Engineer: The target is a C2 domain-containing protein from Mucorales, possibly just one domain of it: MFSSHNNPEGILHVTIVEARKLKGEDLIGKNDPYVEFWIDSKYKQRTKELSNTNNPVFNQTFTFPLSQGSSDHKIHFTVLDKDLVGSDKIGEVTVDFADIIQQNRPVDEWYKITGKTGLRSHGELRLAISFVHQQPY

The starting nanobody, numbered sequentially along its chain, is: DVQLVESGGGLVQPGGSLRLSCAASESIASFKLMAWYRQGPGEQRELVAVIFSSGSIFYADSVKGRFTISRDNAKNMVYLLMSNLRPEDTAVYYCNRNALGPWGQGTQVTVSS

Structure prediction before any mutation:
């Protein structure tokens, strides 16, 4: 029996705090990192980019109202390096927020940024995630 | 994708009122929620109000008691009635069917003495 059939309605708060030890496929120069993220891949959002750092501090908070009965429980992050003609992917993080919303348990944790092979460290992303339960009046 | 068009912004004195409108290109009757966000100069976009299909309403603490969100399914409209406006309410206001998009052009509200 799945516990996520009746997610409570409320407001999900996601803070993209910082990253550290960012490492792309090419080690030449420092990164201009930003984070792209989504719950539904059709509606991606992103942080501001920071210049010339492998240890960016973003401190950007995003809010997501969630409907009662929503089956959404994963949020996806892609860490990218902005260059002159585009962006190169550094790696990805996926967070399952089901326990955060169902148990009302906020997190502030470092997540491994995984690359193509999954074997090499591409750095870590610090995310703070919490949920504020909304009750019908 | 649904297109959302905000309107009703303008220049207003502190203590004044404005009613913002959000017109949807599709029926809003099936939307599980509609929300208003705002973004002030140099600030992140912040959640202002949500109306859920359940009938529950959320307001940010900074606007509670001053703003009223409502919806009219027959007209495919969502409204934000803003009263007792303050300079800190100055922002571009956006309506949205979820936290992530789609985002329209927004409507500018300027509260200036």
């Amino acid at each position: 029996m799945f516990s996520s059939h009746n997610n409570p309605e409320g407001i999900l708060h996601v803070t993209i705090v910082e990253a550290r030890k960012l490492k792309g496929e090419d080690l030449i120069g420092k990164n201009d990192p930003y984070v792209e993220f989504w719950i539904d891949s059709k509606y991606k959002q992103r942080t501001k980019e920071l210049s010339n750092t492998n240890n960016p501090v973003f401190n950007q908070t995003f809010t997501f109202p969630l409907s009662q009965g929503s089956s959404d429980h994963k949020i996806h992050f892609t860490v990218l390096d902005k260059d002159l003609v585009g962006s190169d992917k550094i790696g990805e993080v996926t967070v399952d927020f089901a326990d955060i919303i169902q148990q009302n348990r906020p997190v502030d944790e470092w997540y491994k940024i995984t690359g193509k092979t999954g074997l090499r460290s591409h750095g870590e992303l610090r995310l703070a995630i919490s949920f504020v339960h909304q009750q019908p009046y | 994708d649904v297109q959302l068009v905000e309107s009703g912004g303008g220049l207003v004195q502190p203590g004044g009122s404005l009613r913002l409108s959000c017109a949807a290109s599709e029926s809003i009757a099936s939307f599980k929620l509609m929300a208003w966000y705002r973004q002030g100069p140099g600030e992140q976009r912040e959640l202002v109000a949500v109306i859920f299909s359940s009938g529950s309403i959320f307001y940010a603490d900074s606007v509670k008691g001053r703003f009223t969100i409502s919806r009219d399914n027959a007209k495919n409209m969502v409204y934000l009635l803003m009263s007792n406006l303050r300079p800190e309410d100055t922002a571009v206001y956006y309506c949205n069917r979820n936290a992530l998009g789609p985002w329209g052009q927004g409507t500018q509200v300027t509260v200036s003495s």

Analyst: All structures here, and all verdicts on whether a change helps binding, are computed rather than measured.

Engineer: What happens with the binder's Ser56 to Glu and Phe58 to Ser, both in CDR2?

Analyst: Predicted binding is reduced, and no reliable pose emerges. Ser56 hydrogen-bonds to target Glu9, which a glutamate would probably repel. Phe58 rests on target Ile11, a greasy contact that serine is poorly suited to replace.

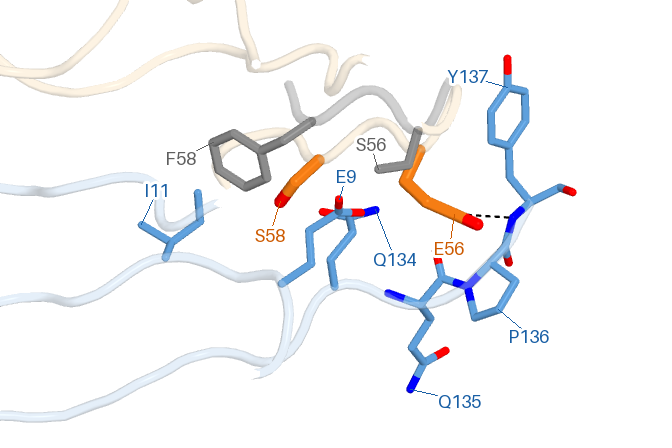
Ser56 to Glu and Phe58 to Ser near target Glu9 and Ile11, with old side chains gray, new ones orange and target residues blue. Throughout, dashed lines are the polar contacts of just the one model drawn; the text counts only contacts that most of the models share.

Engineer: What about Leu33 to Val in CDR1, with Gly101 to Ile in CDR3?

Analyst: Predicted binding is essentially unchanged, so the template stays. The pose shifts, and position 33 trades target Pro65 for Ser67. Gly101 only grazed target Tyr43, Ile101 finds no lasting partner, and the binder's Leu100 leaves that tyrosine.

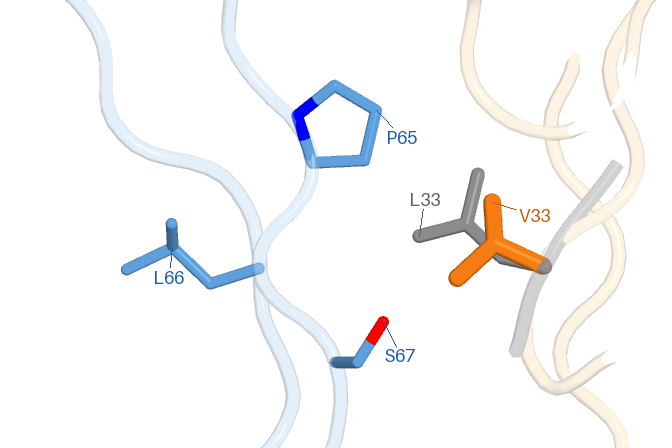
Leu33 to Val beside target Pro65 and Ser67.

Engineer: And Ser54 to Phe in CDR2, with Ala99 to Leu in CDR3?

Analyst: The pair underperforms in silico, with an uncertain pose. Phenylalanine cannot make Ser54's hydrogen bond to target Glu9, while leucine adds bulk where Ala99 meets target Pro65. This round cannot separate the two.

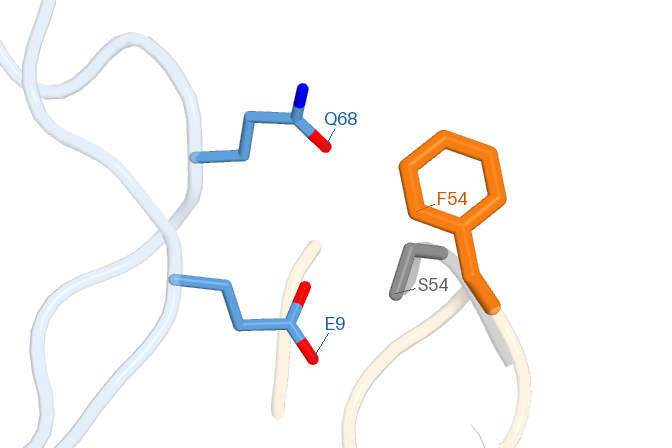
Ser54 to Phe near target Glu9 and Gln68.

Engineer: Suppose we take Leu33 to Arg, plus Phe52 to Arg and Gly55 to Tyr in CDR2?

Analyst: Predicted binding is far weaker, with no dependable placement. Leu33 and Phe52 both cover target Pro65, and Phe52 also meets Glu9 and Gln134. Burying charges against that proline is plausibly costly. Gly55 only brushed target Tyr137.

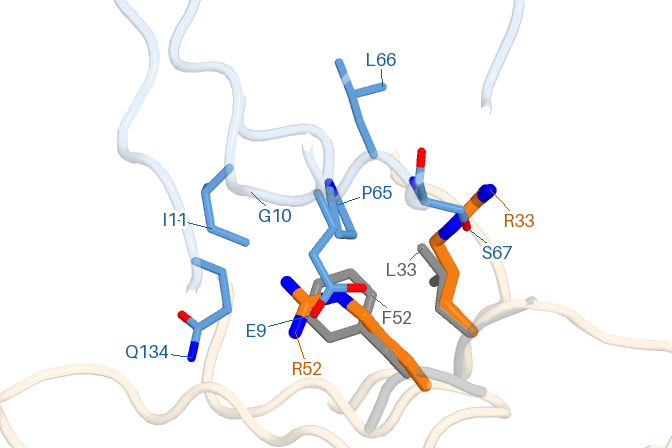
Leu33 to Arg and Phe52 to Arg near target Glu9 and Pro65, with the variant laid onto the template's pose.

Engineer: How do Phe52 to Tyr and Ser54 to Asp fare?

Analyst: They are expected to hurt, and the pose is unresolved. Aspartate replaces a hydrogen-bond donor to target Glu9 with a like charge. Tyrosine keeps the ring, but its hydroxyl may be hard to accommodate.

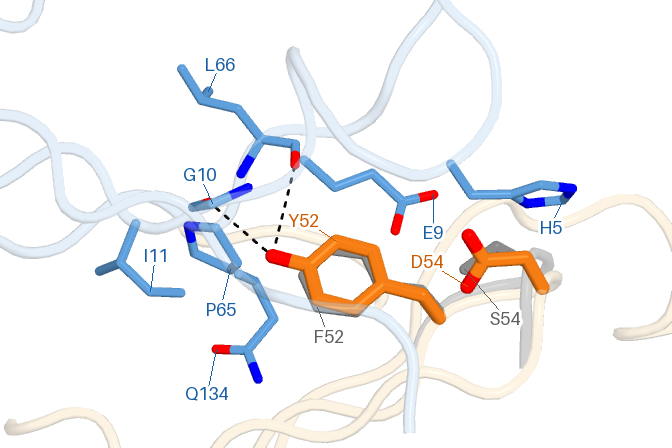
Phe52 to Tyr and Ser54 to Asp near target Glu9, Pro65 and Gln134.

Engineer: What of Leu33 to Ile, Ser56 to Gly and Phe58 to Leu?

Analyst: Predicted binding falls, without a trustworthy pose. Glycine removes the hydroxyl serving target Glu9 and the side chain touching Pro136. The other changes stay hydrophobic but reshape the surfaces facing target Pro65 and Ile11, so greasiness alone may not suffice.

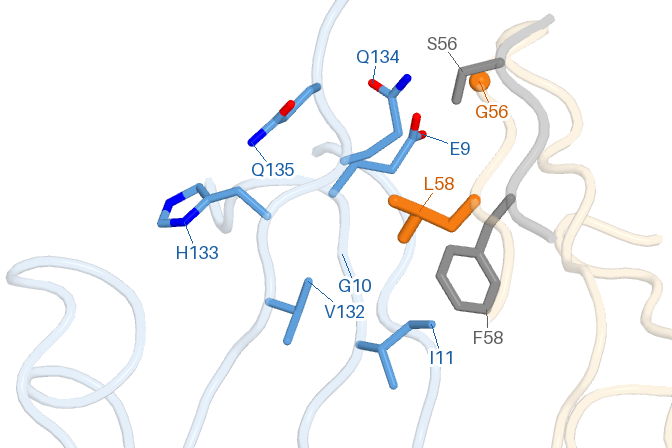
Phe58 to Leu and Ser56 to Gly near target Glu9, Ile11 and Gln134.

Engineer: And Ser54 to Gly with Gly101 to Pro?

Analyst: This variant underperforms in silico and is not placed reliably. Ser54's hydroxyl, a partner for target Glu9, is gone. Gly101 had little contact to lose, though proline could constrain CDR3.

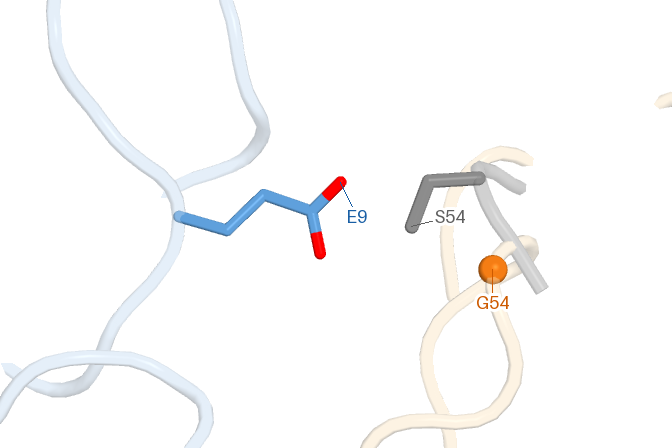
Ser54 to Gly beside target Glu9.

Engineer: What comes of Leu33 to Ser, with Val50 to Leu in CDR2?

Analyst: Predicted binding drops sharply, leaving no clear pose. Both original residues lie against target Pro65. Serine withdraws hydrophobic surface while leucine adds bulk, and either could spoil the fit around that ring.

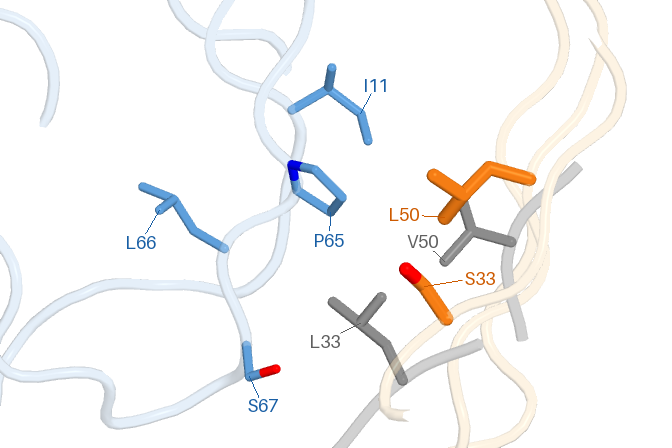
Val50 to Leu and Leu33 to Ser around target Pro65.

Engineer: How about Leu33 to Ala with Phe52 to Tyr?

Analyst: That is expected to hurt badly, and no convincing complex forms. Again both positions border target Pro65. Alanine may leave a gap there, while tyrosine brings a polar group close by.

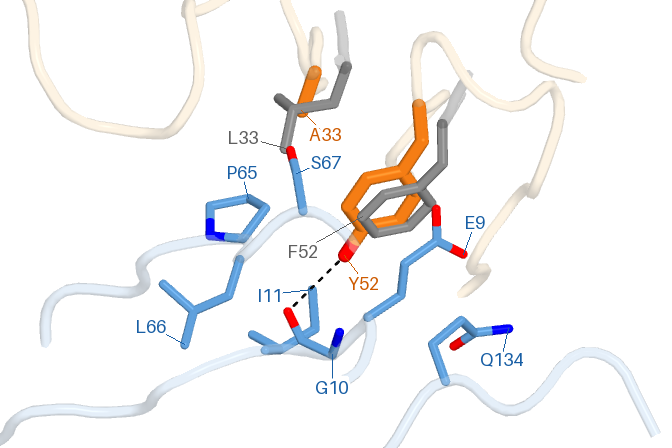
Phe52 to Tyr and Leu33 to Ala near target Glu9, Pro65 and Ser67.

Engineer: Take Phe52 to Leu, Gly55 to Val and, in CDR3, Pro102 to Glu.

Analyst: Predicted binding is much weaker, and the pose is uncertain. Leucine lacks the flat ring spanning target Glu9, Pro65 and Gln134. Valine may strain the CDR2 turn, and glutamate puts a charge where Pro102 leans on target Tyr43.

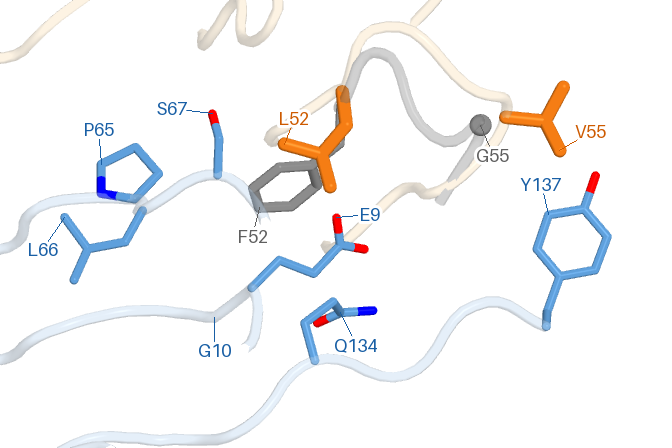
Phe52 to Leu and Gly55 to Val near target Glu9, Pro65 and Tyr137, with the variant laid onto the template's pose.

Engineer: What about Lys32 to Phe in CDR1, with Phe52 to Trp and Ile57 to Thr in CDR2?

Analyst: The set underperforms in silico, with no settled pose. Larger rings may crowd Phe52's site or target Ser67, where Lys32 rests. Ile57 bonds to target Gln134 through its backbone, which threonine could in principle still do.

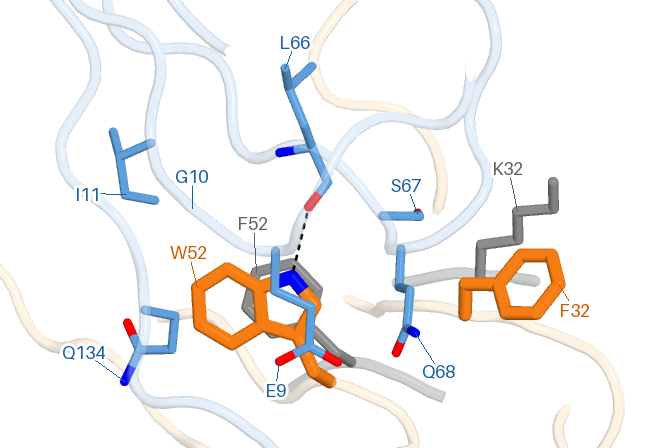
Phe52 to Trp and Lys32 to Phe near target Glu9, Ser67 and Gln134.

Engineer: And Phe31 to Met in CDR1, with Ala99 to Leu?

Analyst: Predicted binding is improved, and this becomes the template. Neither residue at position 31 holds a target contact. The pose shifts: Ala99 touched target Pro65, whereas Leu99 lies on Tyr43, which the binder's Leu100 leaves. In the framework, binder Tyr37 gains target Tyr43, while binder Gln44 and Arg45 engage target Gln45.

Leu99 also appeared in round three, which suggests Phe54 was the problem there, though Met31 may contribute here.

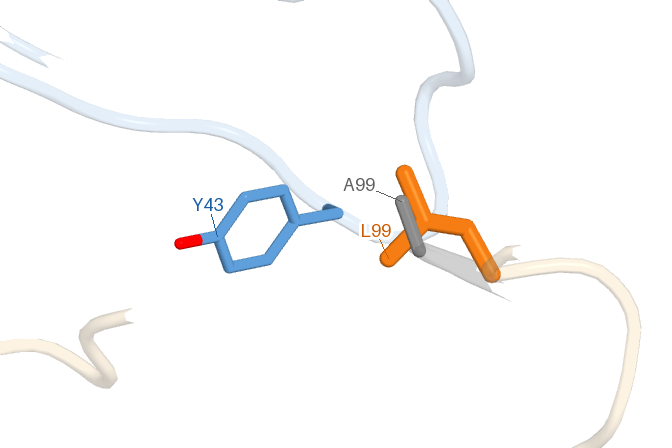
Ala99 to Leu beside target Tyr43, with the old binder laid onto the new pose.

Engineer: On that template, what do Asn98 to Asp and Leu100 to Tyr do in CDR3?

Analyst: They outperform it in silico and are carried forward. Leu100 only skimmed target Asp40 and Lys42, while Tyr100 lies against Ile39, Asp40 and Tyr43. Asn98 grazed target Ser67, and Asp98 has no stable partner. The broader ring may explain the gain, although binder Ser56 loses its bond to target Glu9 and Leu99 leaves Tyr43.

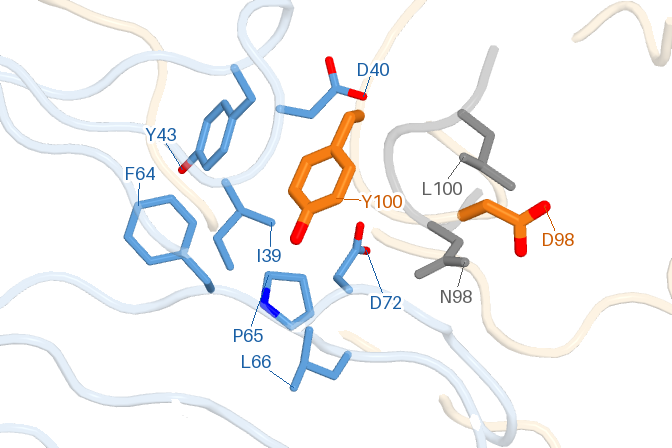
Leu100 to Tyr and Asn98 to Asp near target Ile39, Asp40 and Tyr43, with the old binder laid onto the new pose.

Engineer: What follows from Lys32 to Gln, Ser56 to Asn and Phe58 to Leu?

Analyst: Predicted binding is greatly reduced, with no reliable pose. In this template, Lys32 bonds to the backbone of target Gln68, Ser56 touches Gln134, and Phe58 covers Ile11 and Thr63. Glutamine may fall short, asparagine may crowd, and leucine offers less surface.

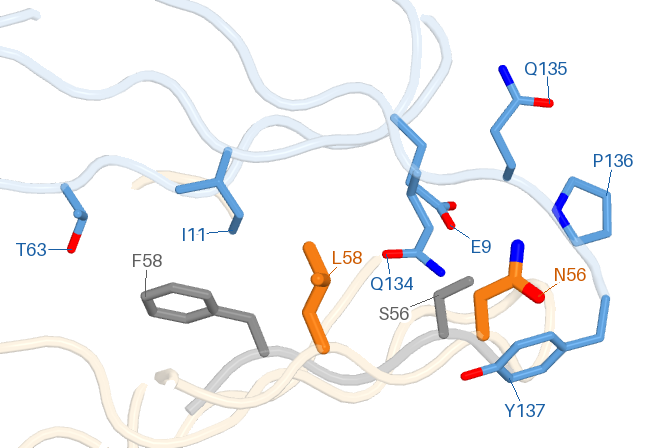
Ser56 to Asn and Phe58 to Leu near target Ile11, Thr63 and Gln134.

Engineer: How about Ser30 to Lys in CDR1, Ser53 to Arg in CDR2 and Tyr100 to Leu?

Analyst: Predicted binding is stronger, making this the template. Neither Lys30 nor Arg53 holds a target contact, though Ser53 had brushed Glu9. Leu100 gives up target Ile39 and Tyr43 to rest on Asp40 and Lys42. Binder Leu33 and Val50 regain target Pro65 as Leu99 loses it. Binder Ile57 recovers its bond to target Gln134, while Arg45 loses its bond to target Gln45.

The added positive charge might attract acidic target residues from a distance, but the contacts don't single out a cause.

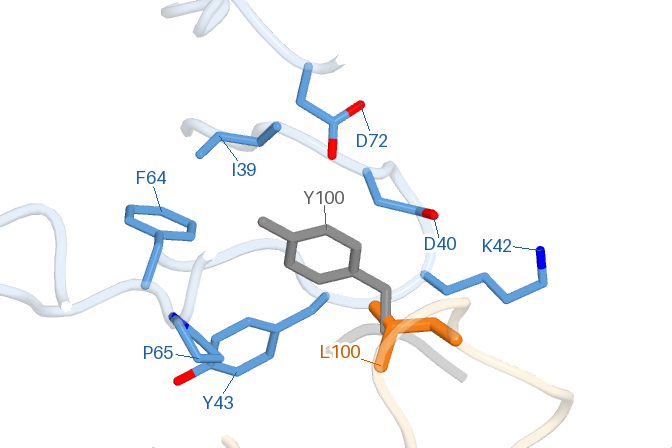
Tyr100 to Leu near target Asp40, Lys42 and Tyr43.

Engineer: And Lys32 to Ser, Phe52 to Gln and Phe58 to Ile?

Analyst: They underperform heavily in silico, leaving the pose undefined. Serine probably cannot reach target Gln68. Both rings go too: Phe52 against target Glu9, Gly10 and Gln134, and Phe58 against Ile11 and Thr63.

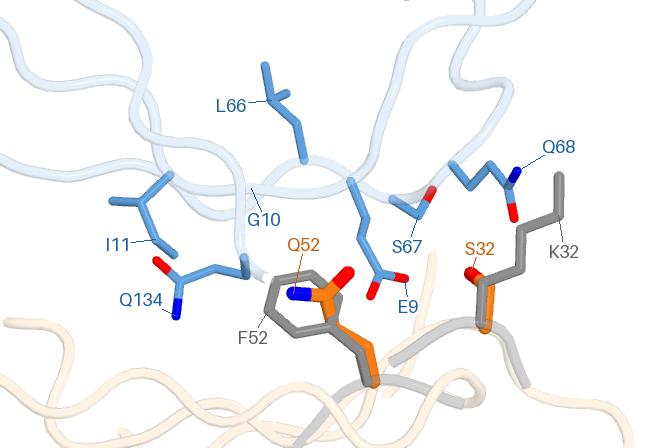
Phe52 to Gln and Lys32 to Ser near target Glu9, Ser67 and Gln68, with the variant laid onto the template's pose.

Engineer: What about Phe52 to Tyr, Leu100 to Tyr and Gly101 to Pro?

Analyst: Predicted binding is far weaker. Tyr52 adds hydrogen bonds to the backbone of target Gly10 and Leu66. Tyr100 trades target Asp40 and Lys42 for Tyr43, Pro101 loses glycine's faint touch on Lys42, and Leu99 gains Tyr43 and Pro65. However, binder Lys32 loses its bond to target Gln68, and framework Arg45 and Leu47 let go of target Tyr43. New hydrogen bonds apparently need not repay what is disturbed elsewhere.

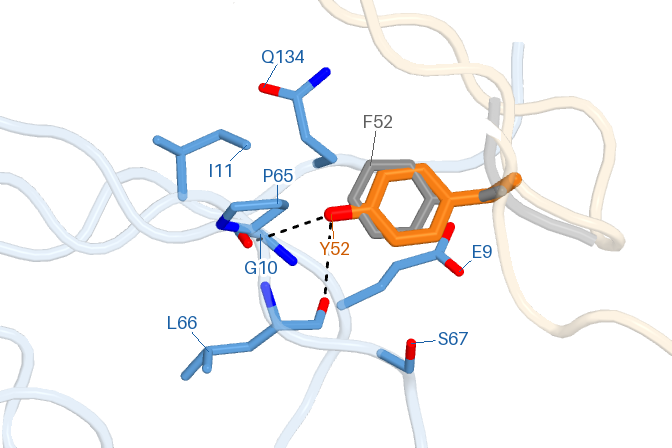
Phe52 to Tyr near target Glu9, Gly10 and Leu66.

Engineer: And Phe52 to Tyr, Ser54 to Asn and Asp98 to Asn?

Analyst: Predicted binding is much reduced, with no dependable pose. Asparagine could donate a hydrogen bond to target Glu9, but may fit less well than Ser54. Asp98 only grazed target Ser67. Tyr52 accompanies a loss every time it appears, making it a suspect, though it is never tested alone.

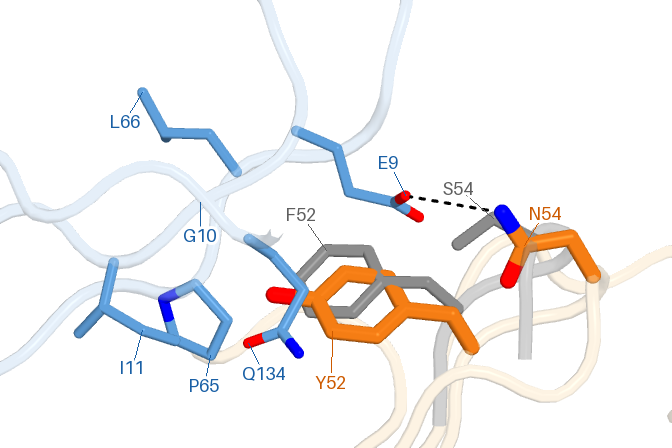
Phe52 to Tyr and Ser54 to Asn near target Glu9, Gly10 and Gln134.

Engineer: Which design comes out best overall?

Analyst: The round fifteen template, with far stronger predicted binding than the start and a confidently modelled interface. It carries Lys30, Met31, Arg53, Asp98 and Leu99, with Leu100 restored: DVQLVESGGGLVQPGGSLRLSCAASESIAKMKLMAWYRQGPGEQRELVAVIFRSGSIFYADSVKGRFTISRDNAKNMVYLLMSNLRPEDTAVYYCNRDLLGPWGQGTQVTVSS

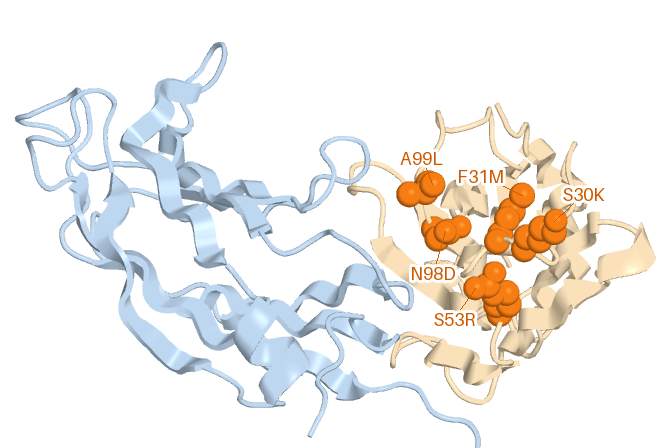
The final complex, with the target pale blue, the binder pale orange and side chains that differ from the start as orange spheres.

Engineer: So what does this target want from a binder?

Analyst: The predictions favor hydrophobic cover for target Pro65, Ile11 and Thr63, supplied by binder Leu33, Leu47, Val50 and Phe58. They favor phenylalanine at binder position 52, small hydroxyls at 54 and 56 for target Glu9, and the long Lys32 reaching target Gln68's backbone. The framework matters too: binder Tyr37, Arg45, Leu47 and Trp103 gather around target Tyr43, and binder Gln44 bonds to the backbone of target Arg46.

The gains come with changes around this core, at binder positions 30, 31, 53 and 98 to 100. Since changes always came in groups, each lesson is an inference. Still, the predictions argue against acids facing target Glu9, charged or very small residues at binder position 33, and replacing Lys32, Phe52, Ser54, Ser56 or Phe58.